The nanobody covered a mostly helical surface on its target, a phage protein. One side of the site ran from the end of a helix through a tyrosine in a short loop and into the next helix. The other side was a helix face with valine and isoleucine side chains flanked by glutamates. All structures and binding outcomes here were computed, and none was measured.

Target sequence: MELKDFTEKEQEQINQGLSTAEISDKEAAKKILALVPEEWIKRIPFFVRGHATTKTVERVAKQYPELYAVAKQQGELPDKEREELRVIMTSIFEEKMNKHKIK

Starting nanobody: EVQLVESGGGVVQPGGSLRLSCAASGFLSSVDPLYWYRQAAGIERELIASIVGSTIIRYADSVKGRFTISRDNSENTMYLQMNSLRAEDTGLYYCVKSEYYYPNRPPDDADAHWGQGTLVTVSS

The two are predicted to dock like this:
């Protein structure tokens, strides 16, 4: 993996020696996915659940870079950002469920 | 590609009310950031309000307590209820959809879709 494979923010942090202050993308995704009701995740067929949840978090990371940066910090999400991420995540899941119901 | 059409502008006396609508054609995700901007003649555009989902809402200090943003995802429409209107509220009002959410700065032109605007005139 080369430096150019990282986002611009990550490249800046690596160049500044700050990369050890953040948790991994995998751990941040777990933190964000914990905000969605478990029964909604279980509605996703098992073989594709990992892919579908990963794509949802990737969308959030891209569309809300400042919120995702907060999720990358060690520790629990602060209350404000946790609630915003919860609203965003549940809205995406509702949207996907409704899309599959419409033919 | 989404297209945004504002409506509801008009002439109103100070202290009056107007409700602006922004109808989107095409797909609009409930998590796409939506904004209201206004522009008075000769002045830079001003961010008035933003909404993500139905509950992540921010207002400019100049309109807090007087304006209310809302969205109806079933009708693909965003609204701006404007109460207690003042002369300084006169301007061209735009709805904006953005790919990215930055709560304190305007979206880059490449990442945003702007409506054509609806004119609000507050005069006695």
């Amino acid at each position: 993996m080369e430096l150019k494979d990282f986002t611009e923010k990550e490249q800046e942090q690596i160049n500044q020696g700050l990369s050890t202050a953040e948790i991994s993308d995998k751990e941040a995704a777990k933190k964000i996915l914990a905000l969605v009701p478990e029964e909604w995740i279980k509605r996703i067929p098992f073989f594709v659940r990992g892919h579908a949840t990963t794509k949802t978090v990737e969308r959030v990371a891209k569309q809300y870079p400042e919120l995702y940066a907060v999720a990358k910090q060690q520790g629990e999400l602060p209350d404000k950002e946790r609630e915003e991420l919860r609203v965003i995540m549940t809205s995406i899941f509702e949207e996907k469920m409704n899309k599959h119901k419409i033919k | 590609e989404v297209q945004l059409v504002e409506s509801g502008g008009g002439v109103v006396q100070p202290g009056g009310s107007l409700r602006l609508s922004c109808a989107a054609s095409g797909f609009l995700s409930s998590v796409d950031p939506l904004y209201w901007y206004r522009q008075a003649a000769g002045i830079e555009r001003e961010l008035i309000a933003s909404i993500v989902g139905s509950t992540i809402i921010r207002y400019a200090d100049s309109v807090k307590g007087r304006f209310t943003i809302s969205r109806d995802n079933s009708e693909n429409t965003m609204y701006l209820q404007m109460n207690s209107l003042r002369a300084e509220d006169t301007g061209l009002y735009y709805c904006v959809k953005s790919e990215y959410y930055y709560p304190n700065r305007p979206p880059d032109d490449a990442d945003a879709h702007w409506g054509q605007g609806t004119l609000v005139t507050v005069s006695s």

Numbering is sequential along each chain, with no antibody scheme applied. In the starting model, CDR1 reached both sides of the site, CDR2 lay against target Tyr64, Glu84, Val87 and Ile88, and CDR3 ran alongside target Lys62 to Glu66. Each variant was made from the current lead, the best design at that point, and compared with it.

Predicted binding with N104S held about level. Binder Asn104, in CDR3, had no consistent contact with the target, and the shorter serine only grazed target Glu66. Exchanging small polar side chains at this edge apparently added little in this background, and the substitution was not kept.

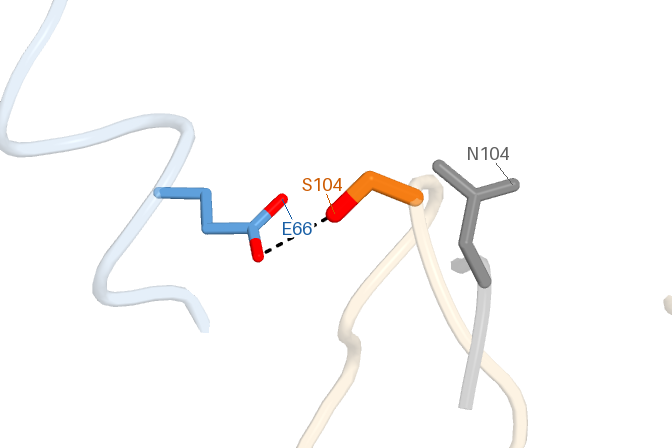
N104S beside target Glu66, with the old side chain in gray, the new one in orange and the target residue in blue. Dashes in these pictures mark polar contacts in a single prediction; the text goes by what most predictions agree on, which may be fewer bonds.

D32G, placed in the current lead, shifted predicted binding sharply for the worse. Binder Asp32 in CDR1 had hydrogen-bonded to target Gln63, and the glycine variant could not be placed reliably on the target. Glycine removes the carboxylate and frees up the backbone, either of which could have unsettled the loop.

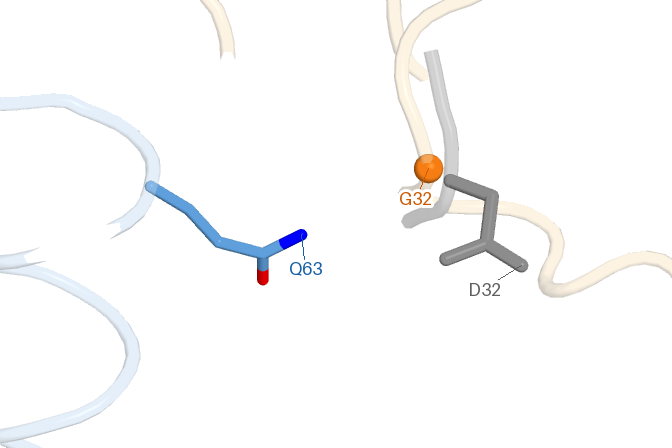
D32G shown with target Gln63.

The S54R variant was expected to keep roughly the affinity of the current lead. Neither serine nor arginine at this CDR2 position made a lasting contact, so the added length and positive charge seemed to find no partner. Serine stayed.

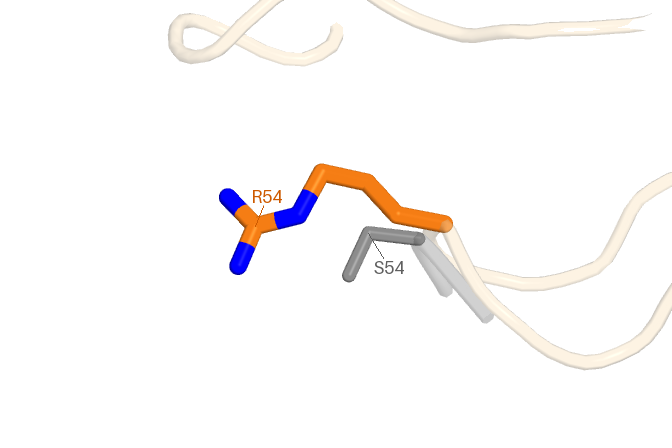
S54R, with no target residue near enough to draw.

S29D gave what was predicted to be a poorer binder than the current lead. Binder Ser29 had hydrogen-bonded to both target Arg59 and Glu95, a job that suits a hydroxyl because it can donate and accept. With aspartate, the binding mode became uncertain. A carboxylate might suit the arginine, but it would normally be unable to donate to the glutamate and would probably repel it.

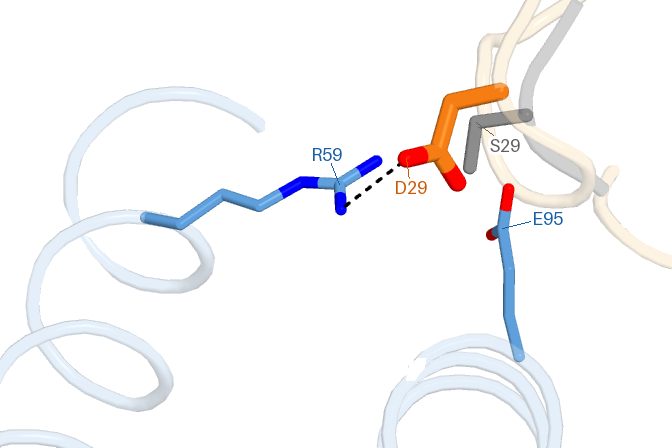
S29D shown with target Arg59 and Glu95.

For S30Q, the computed verdict was steady binding. Binder Ser30 only brushed target Ser91 and Glu95, and glutamine did the same. The longer reach produced no new hydrogen bond, and the current lead was unchanged.

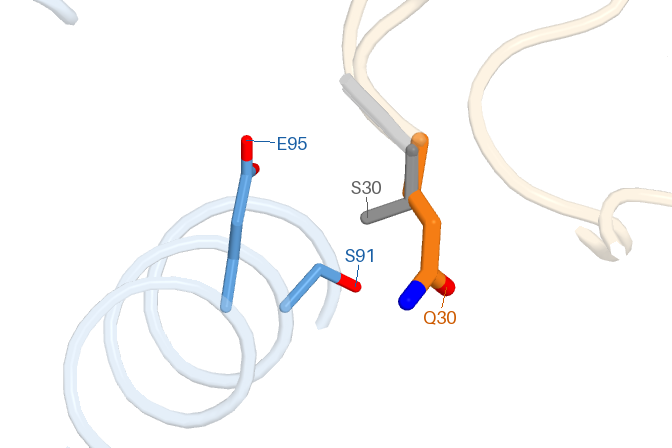
S30Q shown with target Ser91 and Glu95.

Modelled binding with V52Y worsened greatly. Binder Val52 in CDR2 had rested against target Tyr64 and Ile88, where the two sides of the site met. The tyrosine variant had no dependable docked arrangement. My reading is that a space suited to a compact hydrophobic group could not take a phenol ring.

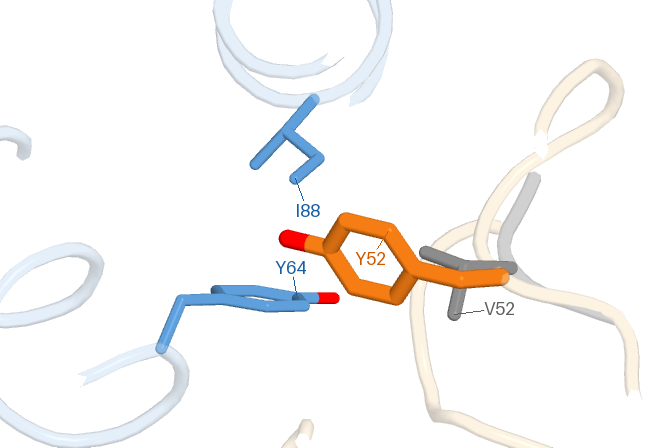
V52Y laid onto the earlier design's pose, with target Tyr64 and Ile88.

Putting D32K into the current lead moved predicted binding unfavorably. It replaced the aspartate that bonded to target Gln63 with a longer, positively charged side chain, and no convincing complex emerged. Since glycine had also lost ground here, a short hydrogen-bond acceptor looked like the useful feature.

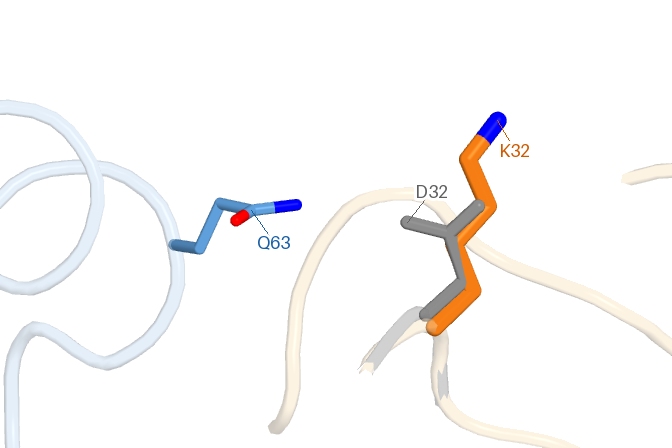
D32K shown with target Gln63.

The P33N variant was predicted to lose a great deal of affinity. Binder Pro33 made only glancing contact with target Gln63 and Tyr64, yet with asparagine the nanobody's placement became unreliable. Those light contacts did not explain so large a loss. Proline restricts the backbone, so it may have held the neighboring CDR1 residues in position.

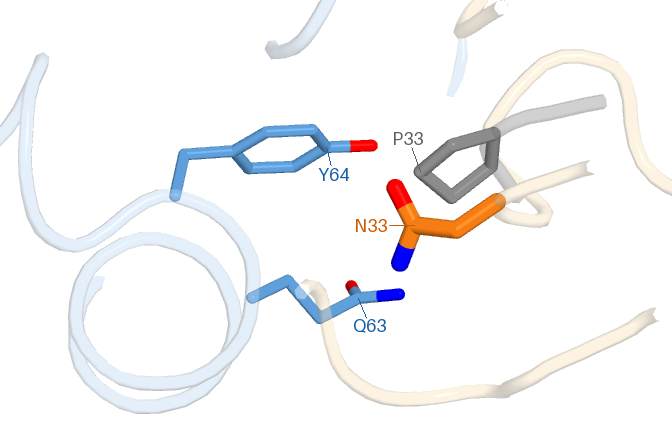
P33N shown with target Gln63 and Tyr64.

P103A made for a likely better binder than the current lead, according to the prediction. Binder Pro103 in CDR3 had hardly reached target Glu66, whereas Ala103 formed a backbone hydrogen bond to it. Alanine has the amide hydrogen that proline lacks and allows more backbone conformations, and either could explain the new bond. This variant became the current lead.

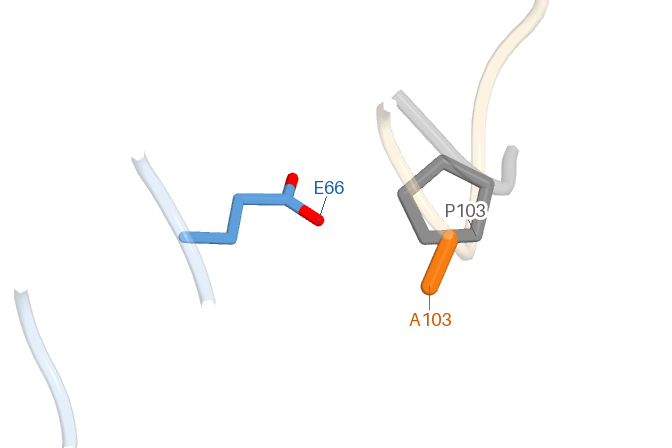
P103A shown with target Glu66.

The computed verdict on S98Q was weaker binding. Binder Ser98 had lightly touched target Gln63, while glutamine made no persistent contact, and binder Tyr100 also stopped packing against Gln63. The larger side chain may have nudged this part of CDR3 out of position.

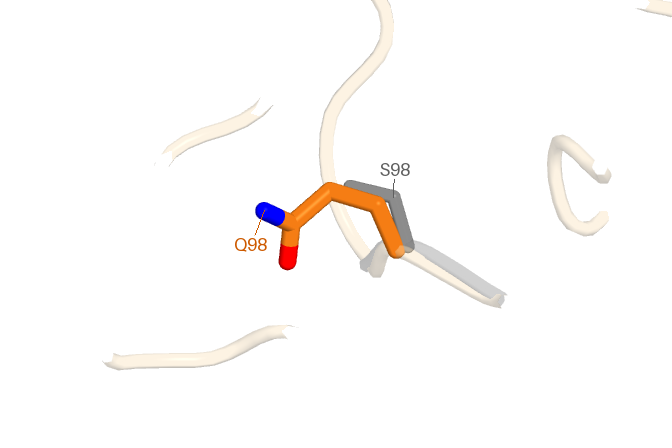
S98Q, with no target residue close enough to show.

Predicted binding with I56L, Y101F and Y102F together worsened. Binder Leu56 still lay against target Glu84, Val87 and Ile88. Binder Phe101 kept the backbone-to-backbone hydrogen bond with target Gln63 and the packing on Tyr64, and binder Phe102 still covered target Pro65 and Glu66. The contact that disappeared was elsewhere, between binder Tyr100 and target Gln63. Altered branching or the missing hydroxyls might have mattered, but the contacts gave little explanation and no single substitution could be blamed.

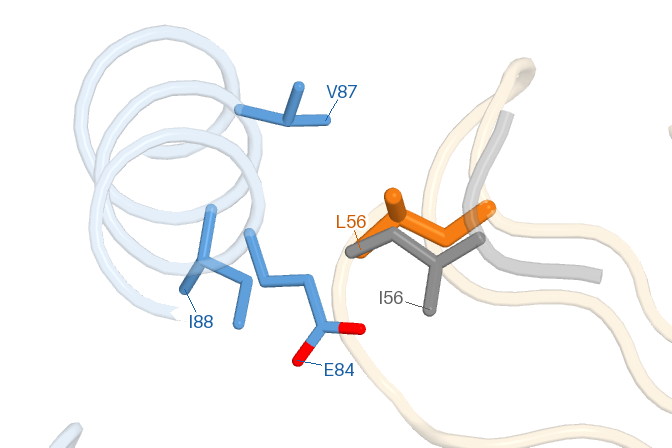
I56L shown with target Glu84, Val87 and Ile88.

P33N, V52M and Y101R, introduced together, pushed modelled binding far below that of the current lead. Beforehand, binder Pro33 had skimmed target Gln63, binder Val52 and Tyr101 had both leaned on target Tyr64, and the Tyr101 backbone had bonded to that of Gln63. The variant yielded no trustworthy pose. P33N had been very damaging alone, so this result said little about methionine or arginine individually.

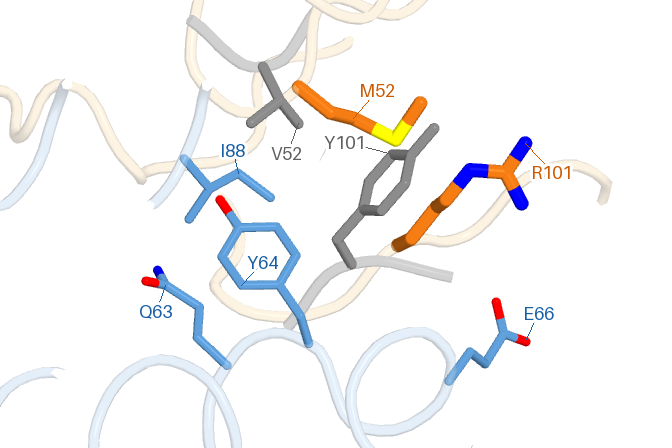
Y101R and V52M laid onto the earlier design's pose, with target Gln63, Tyr64, Glu66 and Ile88.

The variant carrying V31Y, P33L and V52I was expected to lose much of its affinity. Binder Val31 had made a backbone hydrogen bond to target Tyr64 and nestled against Ile88 and Ile92. Binder Pro33 had sat at the edge of target Gln63, and binder Val52 against target Tyr64. With all three enlarged, the complex could not be modelled with confidence. Crowding of the hydrophobic patch and loss of the proline's rigidity were both plausible causes.

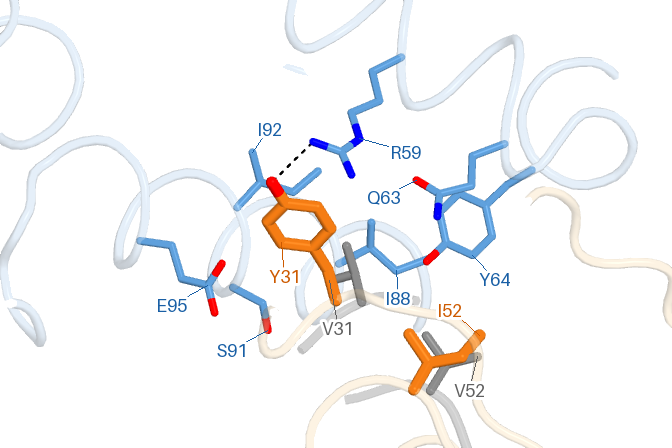
V31Y and V52I among target residues including Tyr64, Ile88 and Ile92.

S54D, A103P and P107V together gave a likely poorer binder in the prediction. Binder positions 54 and 107 had no regular target contact before or after. Restoring proline at 103 reduced the backbone hydrogen bond with target Glu66 to a faint touch. That reversal was the natural suspect, given the earlier result for P103A alone, although indirect effects from the other two remained possible.

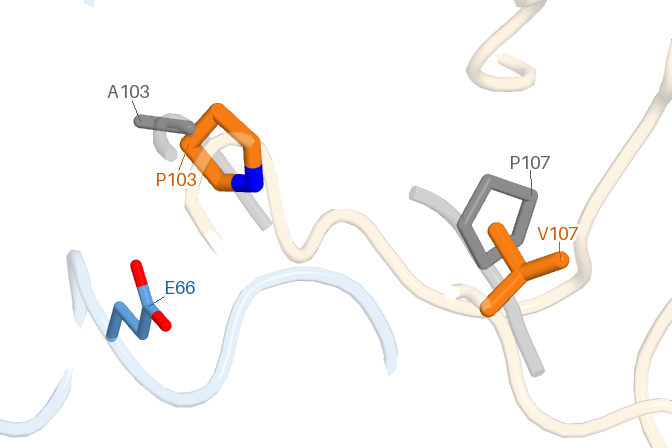
A103P and P107V shown with target Glu66.

For G53V, the computed verdict was improved binding. Binder Gly53 in CDR2 had made no stable contact, while valine packed against target Val87 and Ser91. A small branched side chain probably filled unused space along the helix face. Binder Tyr100 lost its packing on target Gln63 here too, so losing that contact did not by itself decide an outcome. G53V joined P103A in the current lead.

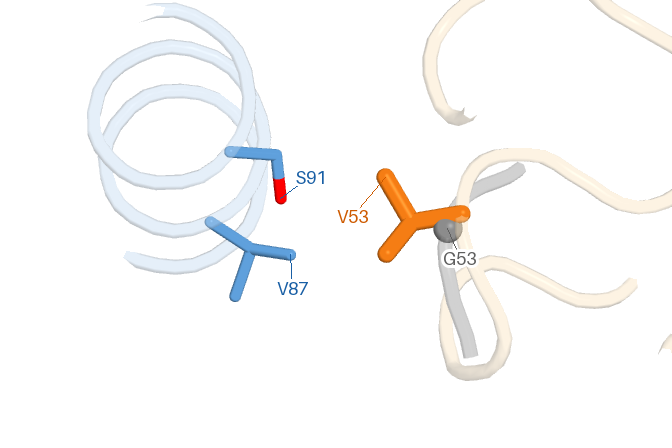
G53V shown with target Val87 and Ser91.

Predicted binding with R58W, Y100E and Y102W fell steeply. Binder Arg58 had formed a salt bridge with target Glu84, despite lying near the like charge of target Lys80, and tryptophan held no contact there. Binder Tyr100 had packed against target Lys62, but glutamate only grazed Lys62 and Gln63, even with a charge complementary to the lysine. Binder Trp102 retained the packing on target Pro65 and Glu66. The lost salt bridge and aromatic packing seemed the likeliest causes, though neither was tested alone.

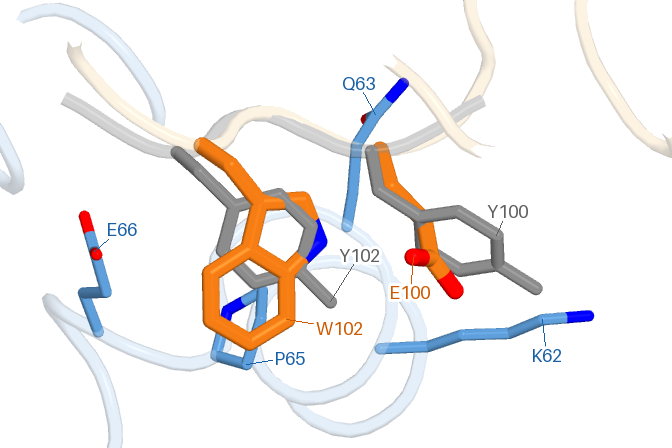
Y102W and Y100E shown with target Lys62, Gln63, Pro65 and Glu66.

F27N, placed in the current lead, left predicted binding about where it was. Binder Phe27 in CDR1 lay against target Lys99 in this design, having been against target Glu95 at the start, and asparagine engaged neither consistently. The shifting partner and the lack of a penalty suggested a dispensable contact at the rim. Phenylalanine was retained.

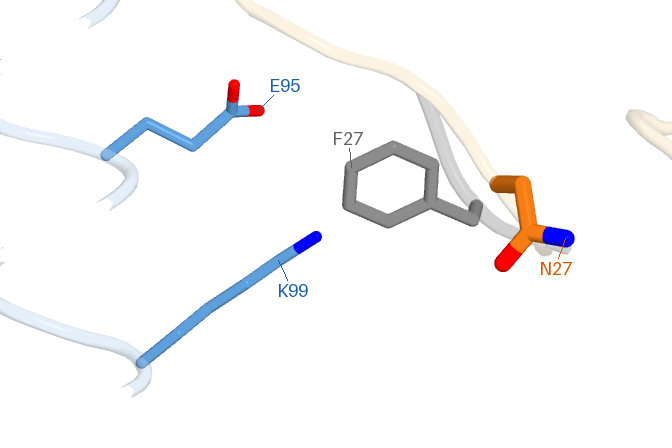
F27N shown with target Glu95 and Lys99.

The variant combining E99H, N104S and A110D was predicted to gain affinity. Binder His99 kept the backbone hydrogen bond that glutamate had made to target Gln63 and added packing against it. Binder Ser104 hydrogen-bonded to target Glu66, where asparagine had had no steady partner, while position 110 made no lasting contact as alanine or aspartate. Elsewhere, binder Val31 gained a backbone hydrogen bond to target Gln63, and binder Tyr100 recovered its packing on that residue.

N104S alone had been neutral in the starting design, so its new bond may have depended on the neighboring Ala103 or on other changes since then. The gain could not be assigned to any one substitution, and all three were carried forward.

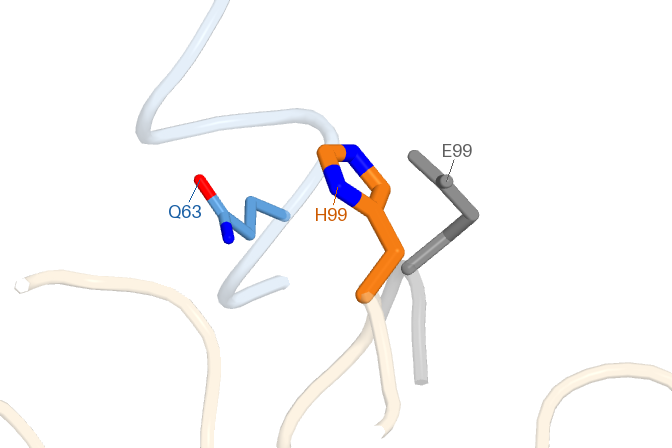
E99H shown with target Gln63.

V53Y was modelled as a likely poorer binder than the current lead. In that lead, binder Val53 packed against target Ser91, whereas tyrosine lay against target Val87 instead. With valine ahead of both glycine and tyrosine, the position appeared to want enough bulk to reach the helix but less than an aromatic ring. Valine stayed.

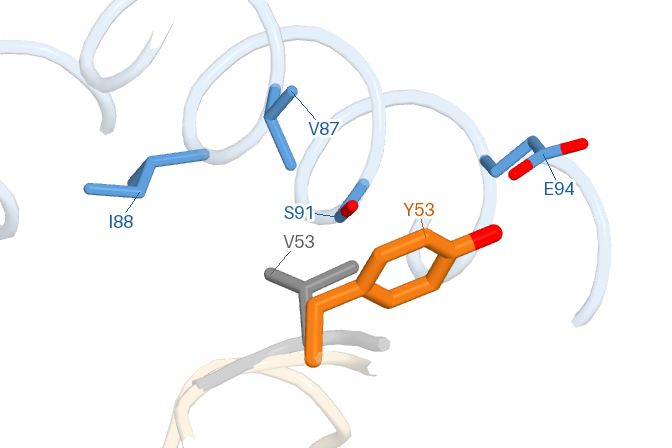
V53Y shown with target Val87, Ile88, Ser91 and Glu94.

The best design overall carried G53V, E99H, P103A, N104S and A110D. Its predicted binding was far better than that of the starting nanobody, and its interface was modelled with moderate confidence.

Final nanobody: EVQLVESGGGVVQPGGSLRLSCAASGFLSSVDPLYWYRQAAGIERELIASIVVSTIIRYADSVKGRFTISRDNSENTMYLQMNSLRAEDTGLYYCVKSHYYYASRPPDDDDAHWGQGTLVTVSS

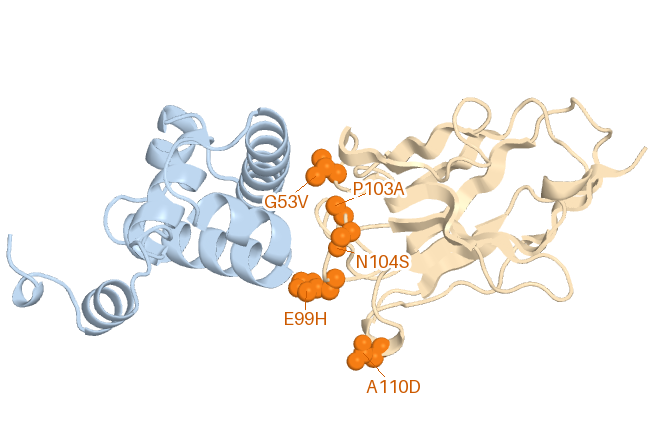
The final complex, with the target in pale blue, the binder in pale orange and the side chains that differ from the start as orange spheres.

For this target, the predictions favored a binder that surrounded target Gln63 and Tyr64 and offered hydrogen bonds to target Glu66. Binder Asp32 and backbone bonds from Val31, His99 and Tyr101 held Gln63, while the rings of binder Tyr100, Tyr101 and Tyr102 covered the target from Lys62 to Glu66. Alanine was preferred at binder position 103, probably for its available backbone amide, and the best design had a small hydroxyl next to it at 104.

Along the hydrophobic patch, the predictions favored compact aliphatic side chains: valines at binder positions 31, 52 and 53, and isoleucine at 56. Around it, binder Ser29 bridged target Arg59 and Glu95, and binder Arg58 paired with target Glu84. The support for the side chains at 31, 56, 58 and 99 to 102 was less direct, since they were only changed in combination.

The clearest things to avoid in the binder, going by the predictions, were tyrosine at 52 or 53, aspartate at 29, glycine or lysine at 32, proline at 103, and giving up Pro33 despite its slight contact. Binder positions 27, 30 and 54 each tolerated the single substitution tried, with no predicted gain.